Biochemist: What are the two proteins, and how does the starting design sit?

The target, a bacterial phage gp6-like head-tail connector protein: MITLADAKAHLRVEDSAEDTLISGYIDAATEHIEGRVGWRLREPTELTWRLYSNGSDQLWLHQPIGADDVLEVRDSSGDEVDAGDYVSRGYYLLRTDGYRWPLGHAFEVDVVAGYVAGSGRSDLMQACRIIVADLYEQRQDLAQTMAGEGIQPLGQVDRILSRYERVRV

The starting minibinder: RREEVKKAIDEVVAYLRENFADEFEEKDFERALRRSVKLLRRMANYYEDPEEFVAFAEDYKKGGARRYFESILERLRRR

Computed backbone of the complex, before any changes:
Amino acid sequence: MITLADAKAHLRVEDSAEDTLISGYIDAATEHIEGRVGWRLREPTELTWRLYSNGSDQLWLHQPIGADDVLEVRDSSGDEVDAGDYVSRGYYLLRTDGYRWPLGHAFEVDVVAGYVAGSGRSDLMQACRIIVADLYEQRQDLAQTMAGEGIQPLGQVDRILSRYERVRV
Amino acid sequence: RREEVKKAIDEVVAYLRENFADEFEEKDFERALRRSVKLLRRMANYYEDPEEFVAFAEDYKKGGARRYFESILERLRRR
């Protein structure tokens, strides 16, 4: 999510003695944020998503995907949907051929998803820095955190991440 | 960077032609090949170090690319 240099600057760590440890904290923070947000935030990779149409001209994606990162769309029979029949608007594929995505049909969408370290959304990178700092402080002051207050800077993390979570009733 | 990236992509294309072209009608093979090349070119843009892309391309050639082409053959045989 963030670079090692970014994390070290946030922690005010100048030497390399803890580089492997801090990298582990970056990985843990990134995985935590992915679990809360539901996006791939790690390095870009090929993924296939099975998405169900709501019957509109918009097939909603799990996260924003640019047009160059949509590799293929296949219908429920496994047949390719012509790339000329849709365009990515980031959060969804817009049908452009005068038709809608058939209600209740599943589509397989192949994408490249994820972010190069340091290139992601600023709010998610900030959440990552906060979690890394919390993990780093817990390692150094474990006895104090066990005896300390239950409320932590993680409240700001929860405020950031709540904007991405689905509301369940 | 450009020379190593192009060479790595060309090696994946050659591998796929050698191992799959005869099992497909030309149009189906070329479609699947275009999808694989699109993926490789996008991934090349995301690697800063060309040597990391070369390693990705080698792994993809015998892993993900093979699985994708085999999955298409399986679907075509069901028709």
């Amino acid at each position: 999510m963030i670079t090692l240099a970014d994390a070290k600057a946030h922690l005010r760590v100048e030497d390399s003695a803890e580089d492997t440890l801090i990298s582990g904290y970056i990985d843990a923070a990134t995985e935590h944020i992915e679990g809360r947000v539901g996006w791939r935030l790690r390095e870009p990779t090929e993924l296939t998503w099975r998405l169900y149409s709501n019957g509109s001209d918009q097939l909603w994606l799990h996260q924003p995907i640019g047009a160059d990162d949509v590799l293929e769309v296949r219908d429920s029979s496994g047949d390719e949907v012509d790339a000329g029949d849709y365009v990515s608007r980031g959060y969804y594929l817009l049908r452009t051929d005068g038709y809608r995505w058939p209600l209740g049909h599943a589509f397989e969408v192949d994408v490249v998803a994820g972010y190069v370290a340091g290139s992601g959304r600023s709010d998610l990178m900030q959440a990552c820095r906060i979690i890394v700092a919390d993990l780093y402080e817990q390692r150094q002051d474990l006895a104090q955190t066990m005896a300390g207050e239950g409320i932590q800077p993680l409240g700001q993390v929860d405020r950031i991440l709540s904007r991405y979570e689905r509301v369940r009733v | 960077r450009r020379e190593e990236v192009k060479k790595a992509i060309d090696e994946v294309v050659a591998y796929l032609r050698e191992n799959f072209a005869d099992e497909f009608e030309e149009k189906d093979f070329e479609r699947a090949l275009r999808r694989s090349v699109k993926l490789l070119r996008r991934m090349a843009n995301y690697y800063e170090d060309p040597e990391e892309f070369v390693a990705f391309a080698e792994d993809y050639k015998k892993g993900g690319a093979r699985r994708y082409f085999e999955s298409i053959l399986e679907r075509l045989r069901r028709r």

Structural biologist: All structures and binding outcomes here are computed, not measured. The binder lays its second helix across an acidic patch of strands and loops. Its Arg31, Arg35 and Arg42 form salt bridges, while Leu39, Met43 and Tyr46 cover a nonpolar strip comprising target Pro44, Leu71, Val112 and Val116. Residues belong to the binder unless I attribute them to the target.

Biochemist: Is Leu39Thr + Arg42Tyr tolerated?

Structural biologist: No, predicted affinity falls sharply, with no reliable pose. Leu39 rests against target Glu46 and Leu71, and Arg42 bridges to target Asp69. Threonine offers less nonpolar surface and tyrosine no charge, so either could be responsible.

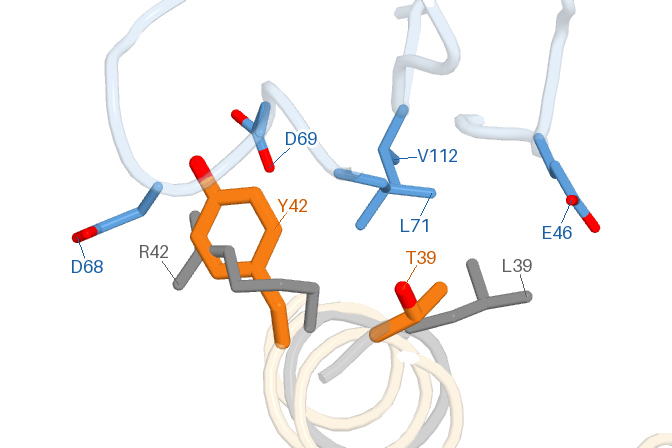
Leu39Thr + Arg42Tyr overlaid on the earlier pose near target Leu71 and Asp69, with old side chains gray, new ones orange and target residues blue. Only one of the repeated predictions is pictured each time, with dashes for its possible hydrogen bonds; the description keeps to bonds found in a majority of the models.

Biochemist: What is your verdict on Arg31Gln + Lys38Leu?

Structural biologist: Very unfavourable; predicted binding drops and placement becomes uncertain. Glutamine cannot keep Arg31's salt bridge to target Glu80, and leucine cannot replace Lys38's hydrogen bond to the backbone of target Val70.

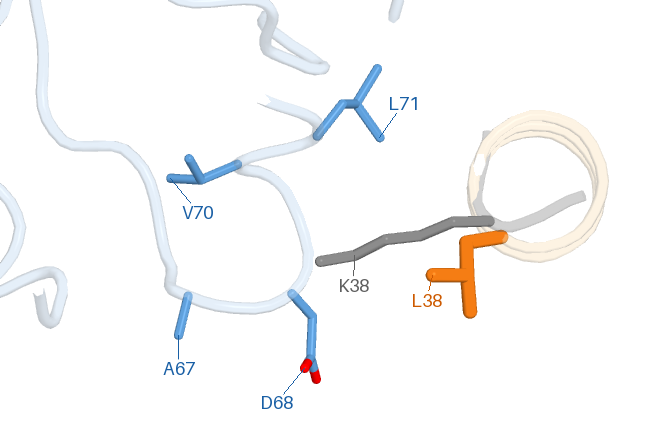
Lys38Leu overlaid on the earlier pose near target Val70 and Leu71.

Biochemist: Would you expect Arg42Val + Asn45Ala to loosen the hold?

Structural biologist: No, the predicted hold tightens, and this becomes the working design. Position 42 trades polar contacts with target Asp68 and Asp69 for packing against target Val112, which plausibly suits a compact nonpolar side chain. Position 45 makes no lasting contact, though alanine may stabilise the helix.

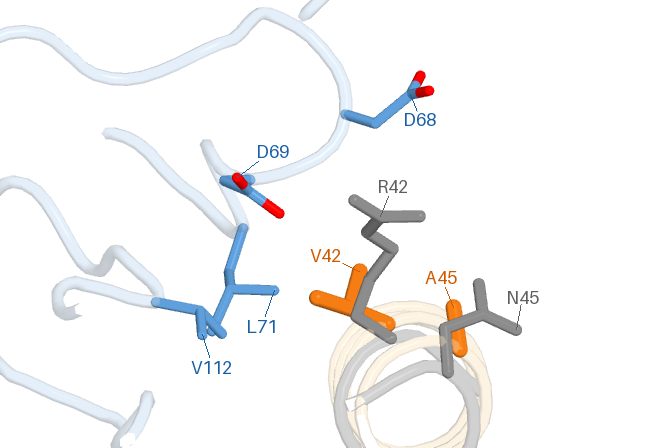
Arg42Val + Asn45Ala near target Asp68, Asp69 and Val112.

Biochemist: Is Arg31Asn + Arg35Ile + Tyr46Val stronger, weaker or unchanged?

Structural biologist: Much weaker in the prediction, without a credible pose. Arg31 now pairs with target Glu72 and Glu80, and Arg35 with target Glu46 and Asp110. Neutral replacements forfeit those bridges, while valine lacks Tyr46's reach and its hydroxyl for target Asp69.

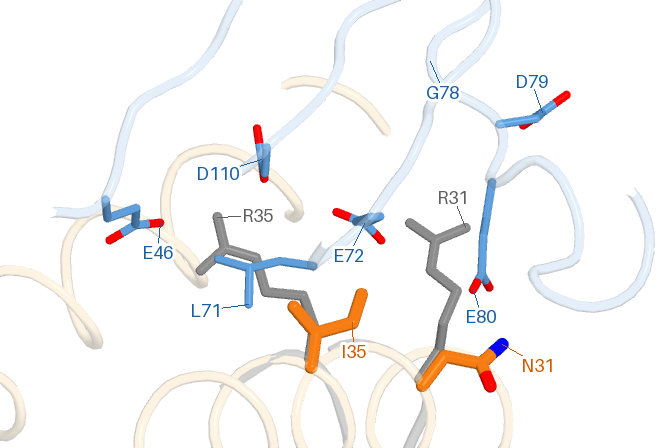
Arg31Asn + Arg35Ile overlaid on the earlier pose near target Glu46, Glu72, Glu80 and Asp110.

Biochemist: Does Leu16Val + Leu39Phe + Tyr46Lys retain less affinity than the working design?

Structural biologist: No, predicted affinity is about the same, and the working design stays. Phe39 extends its packing to target Val112. Lys46 turns the hydrogen bond with target Asp69 into a salt bridge but loses target Val116, and Tyr68 loses its bond to target Glu72. Position 16 lies outside the interface. Gains and losses may cancel.

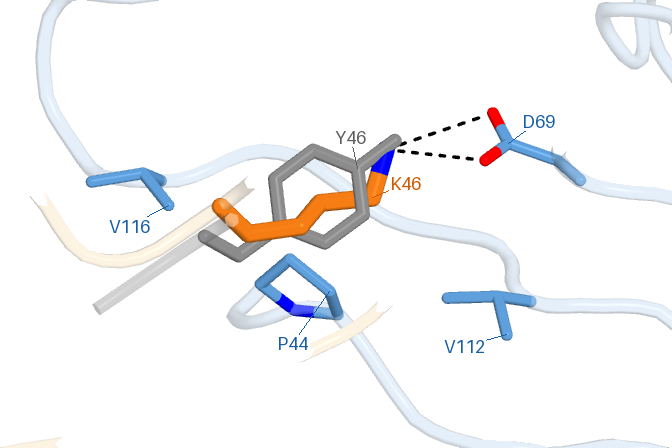
Tyr46Lys near target Pro44, Asp69, Val112 and Val116.

Biochemist: Can the binder take Arg35Pro + Arg79Ile without losing affinity?

Structural biologist: No, the predicted loss is large, and no dependable pose emerges. Proline removes Arg35's salt bridges and probably distorts the binding helix. At the tail, isoleucine cannot replace Arg79's bonds to target Asp79 and the backbone of target Ser77.

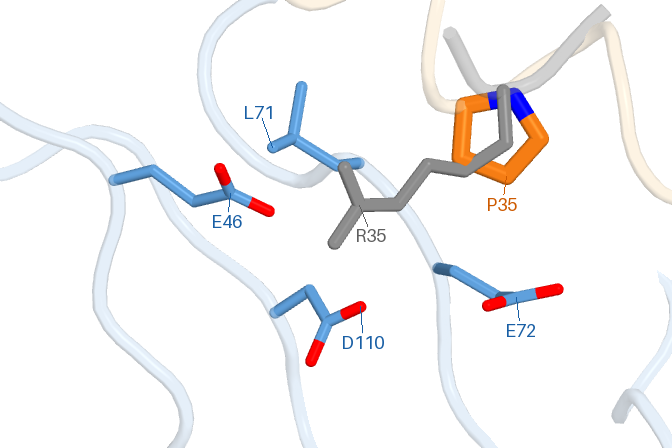
Arg35Pro overlaid on the earlier pose near target Glu46 and Asp110.

Biochemist: How do you judge Leu39Phe + Met43Phe + Arg79Val?

Structural biologist: Strongly unfavourable for modelled binding, with the pose unresolved. Phe39 has been accommodated before, so I suspect crowding from a second ring where flexible Met43 meets target Val112, or the loss of Arg79's salt bridge.

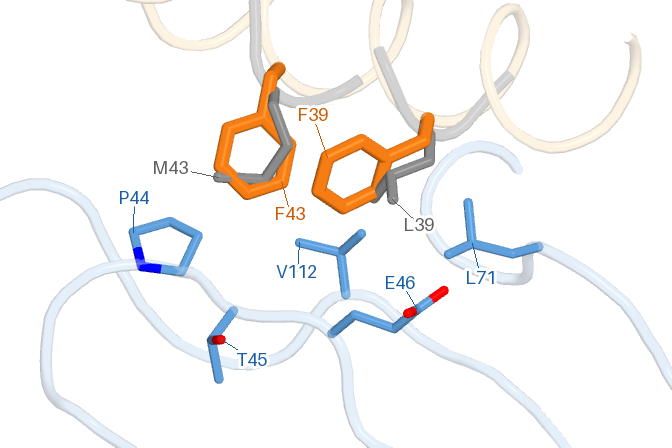
Leu39Phe + Met43Phe near target Pro44, Leu71 and Val112.

Biochemist: Does Arg31Tyr + Val42Thr + Arg75Ser loosen the grip?

Structural biologist: Yes, the predicted grip is far looser, and the binder sits differently. Thr42 meets target Leu135 and Gln138 instead of Val112, Tyr31 only grazes target Asp141, and Ser75 makes no lasting contact. Losing Arg31's bridges may outweigh any relief from removing Arg75's positive charge beside target Arg74.

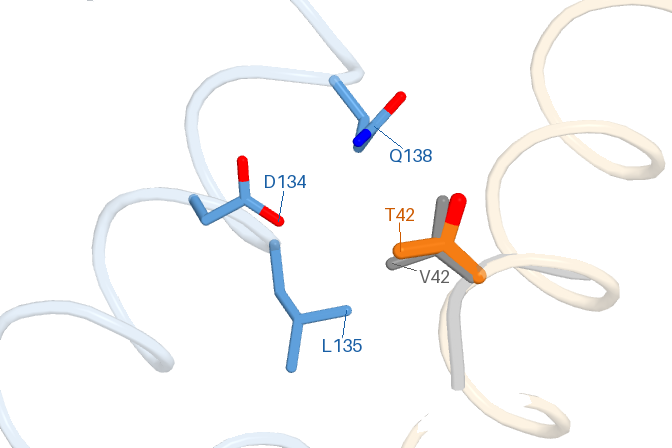
Val42Thr near target Asp134, Leu135 and Gln138, with the old binder overlaid on the new pose.

Biochemist: Where would you put Arg31Lys + Tyr46Lys + Arg79Phe: stronger, weaker or unchanged?

Structural biologist: Far weaker, as modelled. Lys46 again bridges to target Asp69, but the shorter Lys31 only brushes target Glu72 and Glu80, and Phe79 gives up the tail's contacts. The two lost arginines are the likelier cause.

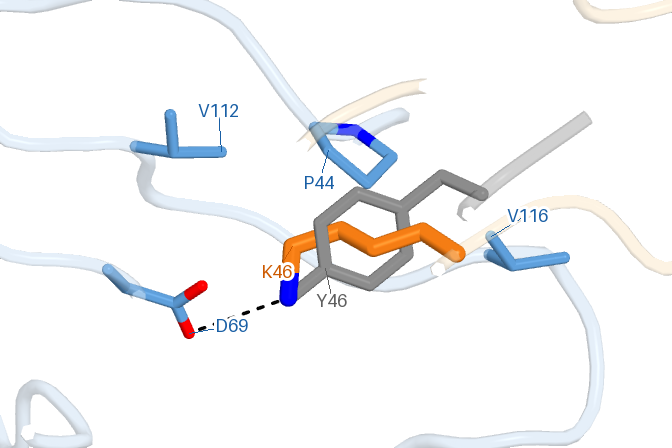
Tyr46Lys beside target Pro44, Asp69 and Val112.

Biochemist: Does Lys38Trp + Leu39Tyr keep less affinity?

Structural biologist: Yes, much less is predicted, with no trustworthy placement. Tryptophan is unlikely to reproduce Lys38's bond to the backbone of target Val70, and tyrosine may push a hydroxyl into the packing around target Leu71.

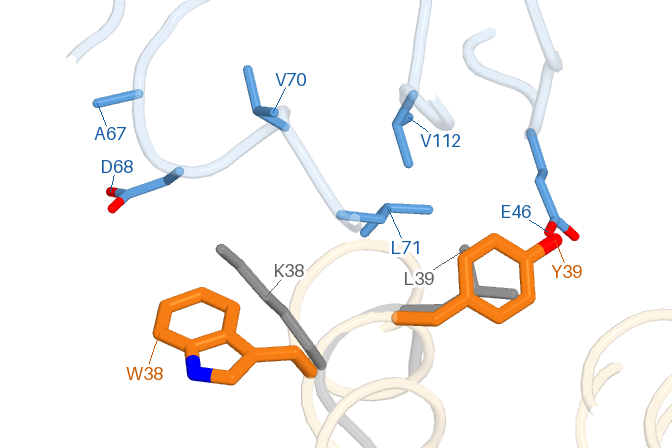
Lys38Trp + Leu39Tyr overlaid on the earlier pose near target Val70 and Leu71.

Biochemist: Is Arg35Lys + Arg75Val + Arg79Pro tolerated?

Structural biologist: No, predicted affinity drops steeply and the pose is undetermined. Lysine keeps the charge but may not span target Glu46 and Asp110 as arginine's broad tip does. Both third-helix Arg75 and tail Arg79 also go, so the cause remains open.

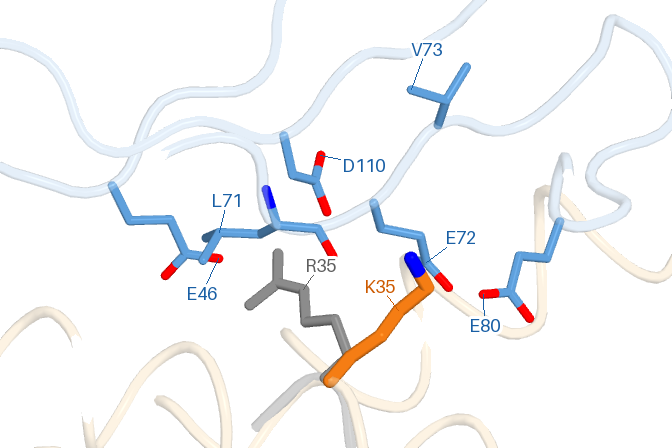
Arg35Lys overlaid on the earlier pose near target Glu46 and Asp110.

Biochemist: What is the verdict on Arg31Lys + Val54Lys + Gly63Asn?

Structural biologist: Unfavourable; predicted binding goes down. Lys31 keeps the bridge to target Glu80 but not the one to target Glu72, suggesting that charge alone is insufficient. Positions 54 and 63, in the third helix, make no lasting target contact but could affect the fold.

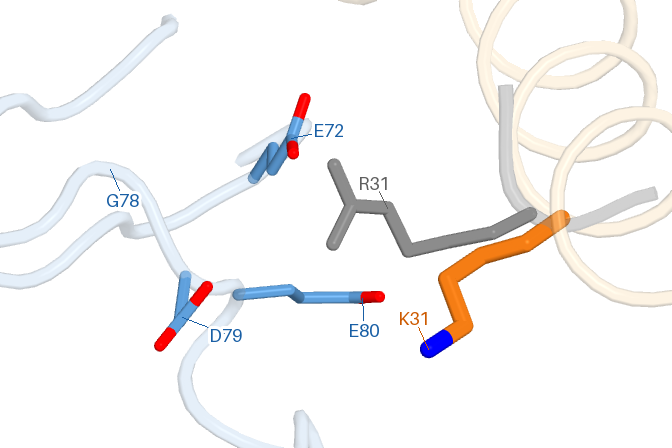
Arg31Lys near target Glu72 and Glu80.

Biochemist: Would Leu39His + Tyr60Leu + Tyr68Arg slacken the hold?

Structural biologist: Yes, greatly in the prediction, leaving no convincing pose. Histidine brings polarity to the packing against target Leu71. The third helix also loses Tyr60, which skims target Glu46, and Tyr68, which hydrogen-bonds to target Glu72.

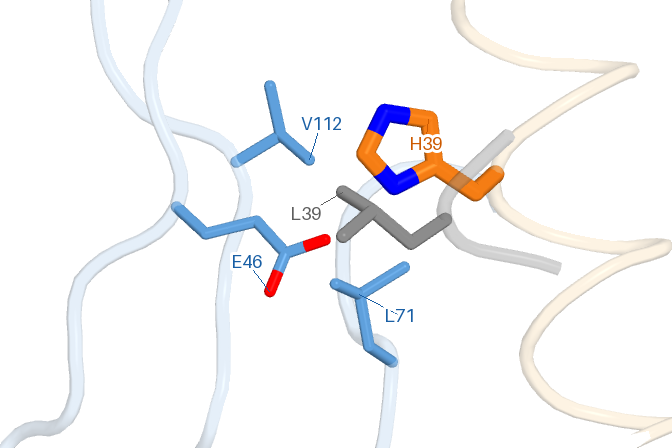
Leu39His near target Glu46, Leu71 and Val112.

Biochemist: Does Arg31Met + Lys38Ala make a stronger binder, a weaker one or neither?

Structural biologist: A much weaker predicted binder, with uncertain placement. Methionine has length but no charge for target Glu72 and Glu80, and alanine cannot reach the backbone of target Val70.

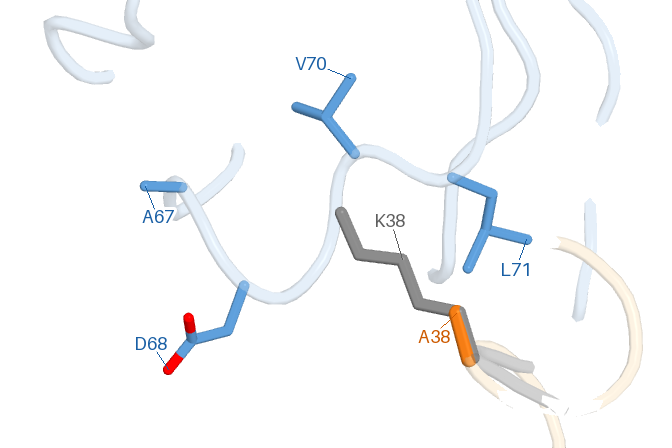
Lys38Ala overlaid on the earlier pose near target Val70 and Leu71.

Biochemist: Does Arg1Ser + Leu39Phe + Phe56Ile retain less affinity?

Structural biologist: No, it is predicted to have more, and it becomes the working design. The larger Phe39 keeps target Glu46 and Leu71 and adds Val112, while Met43 gains target Pro44 and Tyr60 settles against target Glu46. Positions 1 and 56 make no lasting contact, but they may contribute, since an earlier Phe39 variant only broke even.

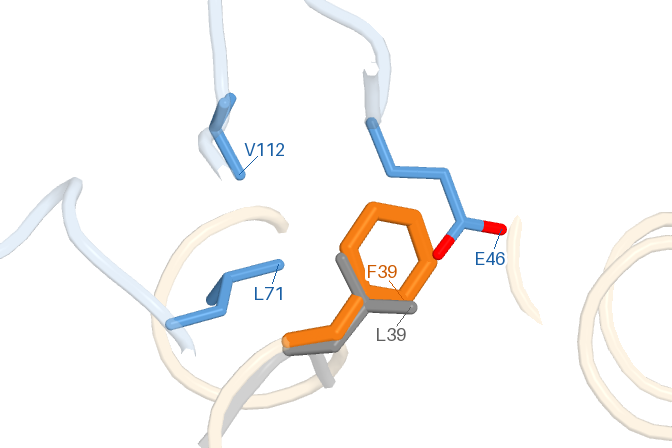
Leu39Phe near target Glu46, Leu71 and Val112.

Biochemist: Is Glu23Leu + Phe24Leu + Tyr46Lys tolerated?

Structural biologist: Yes, predicted affinity even improves, so these edits carry forward. Lys46 gives up target Val116 but still lies along target Pro44 and Val112, and forms a salt bridge with target Asp69. Positions 23 and 24, where the first helix ends, stay clear of the target. Lys46 has also appeared in level and poorer variants, so its contacts alone don't explain the gain.

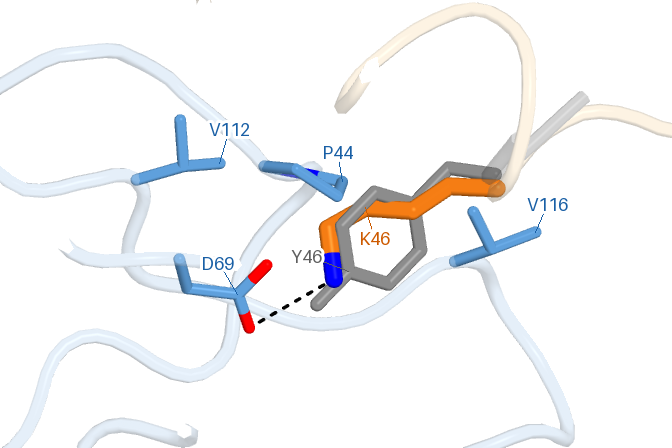
Tyr46Lys alongside target Pro44, Asp69, Val112 and Val116.

Biochemist: Which design is best overall?

Structural biologist: That last variant, with a confidently modelled interface and far better predicted binding than the start. It carries Arg1Ser + Glu23Leu + Phe24Leu + Leu39Phe + Arg42Val + Asn45Ala + Tyr46Lys + Phe56Ile.

Its sequence: SREEVKKAIDEVVAYLRENFADLLEEKDFERALRRSVKFLRVMAAKYEDPEEFVAIAEDYKKGGARRYFESILERLRRR

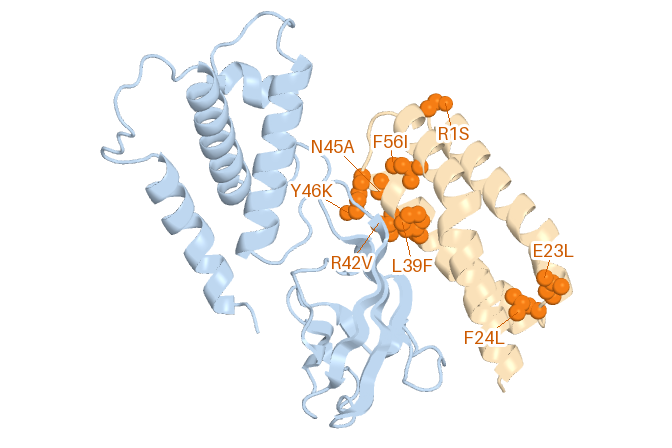
The final complex, with the target pale blue, the binder pale orange and side chains that differ from the start as orange spheres.

Biochemist: So what does this target want from a binder?

Structural biologist: The predictions favour a helix that combines long positive side chains with a nonpolar patch. Arg31 and Arg35 engage target Glu72, Glu80, Glu46 and Asp110, Lys38 bonds to the backbone of target Val70, and Lys46 pairs with target Asp69. Between the lysines, Phe39, compact Val42 and flexible Met43 cover target Leu71, Val112 and Pro44. From the third helix, Tyr68 adds a hydrogen bond to target Glu72.

The predictions argue against replacing Arg31 or Arg35, even with lysine, removing Lys38, or putting a polar side chain at 39. Variants lacking Arg79 also fare badly, although it makes no lasting contact in the final design. Since every variant combines edits, these preferences are inferred from recurring patterns, and none is established for a single position.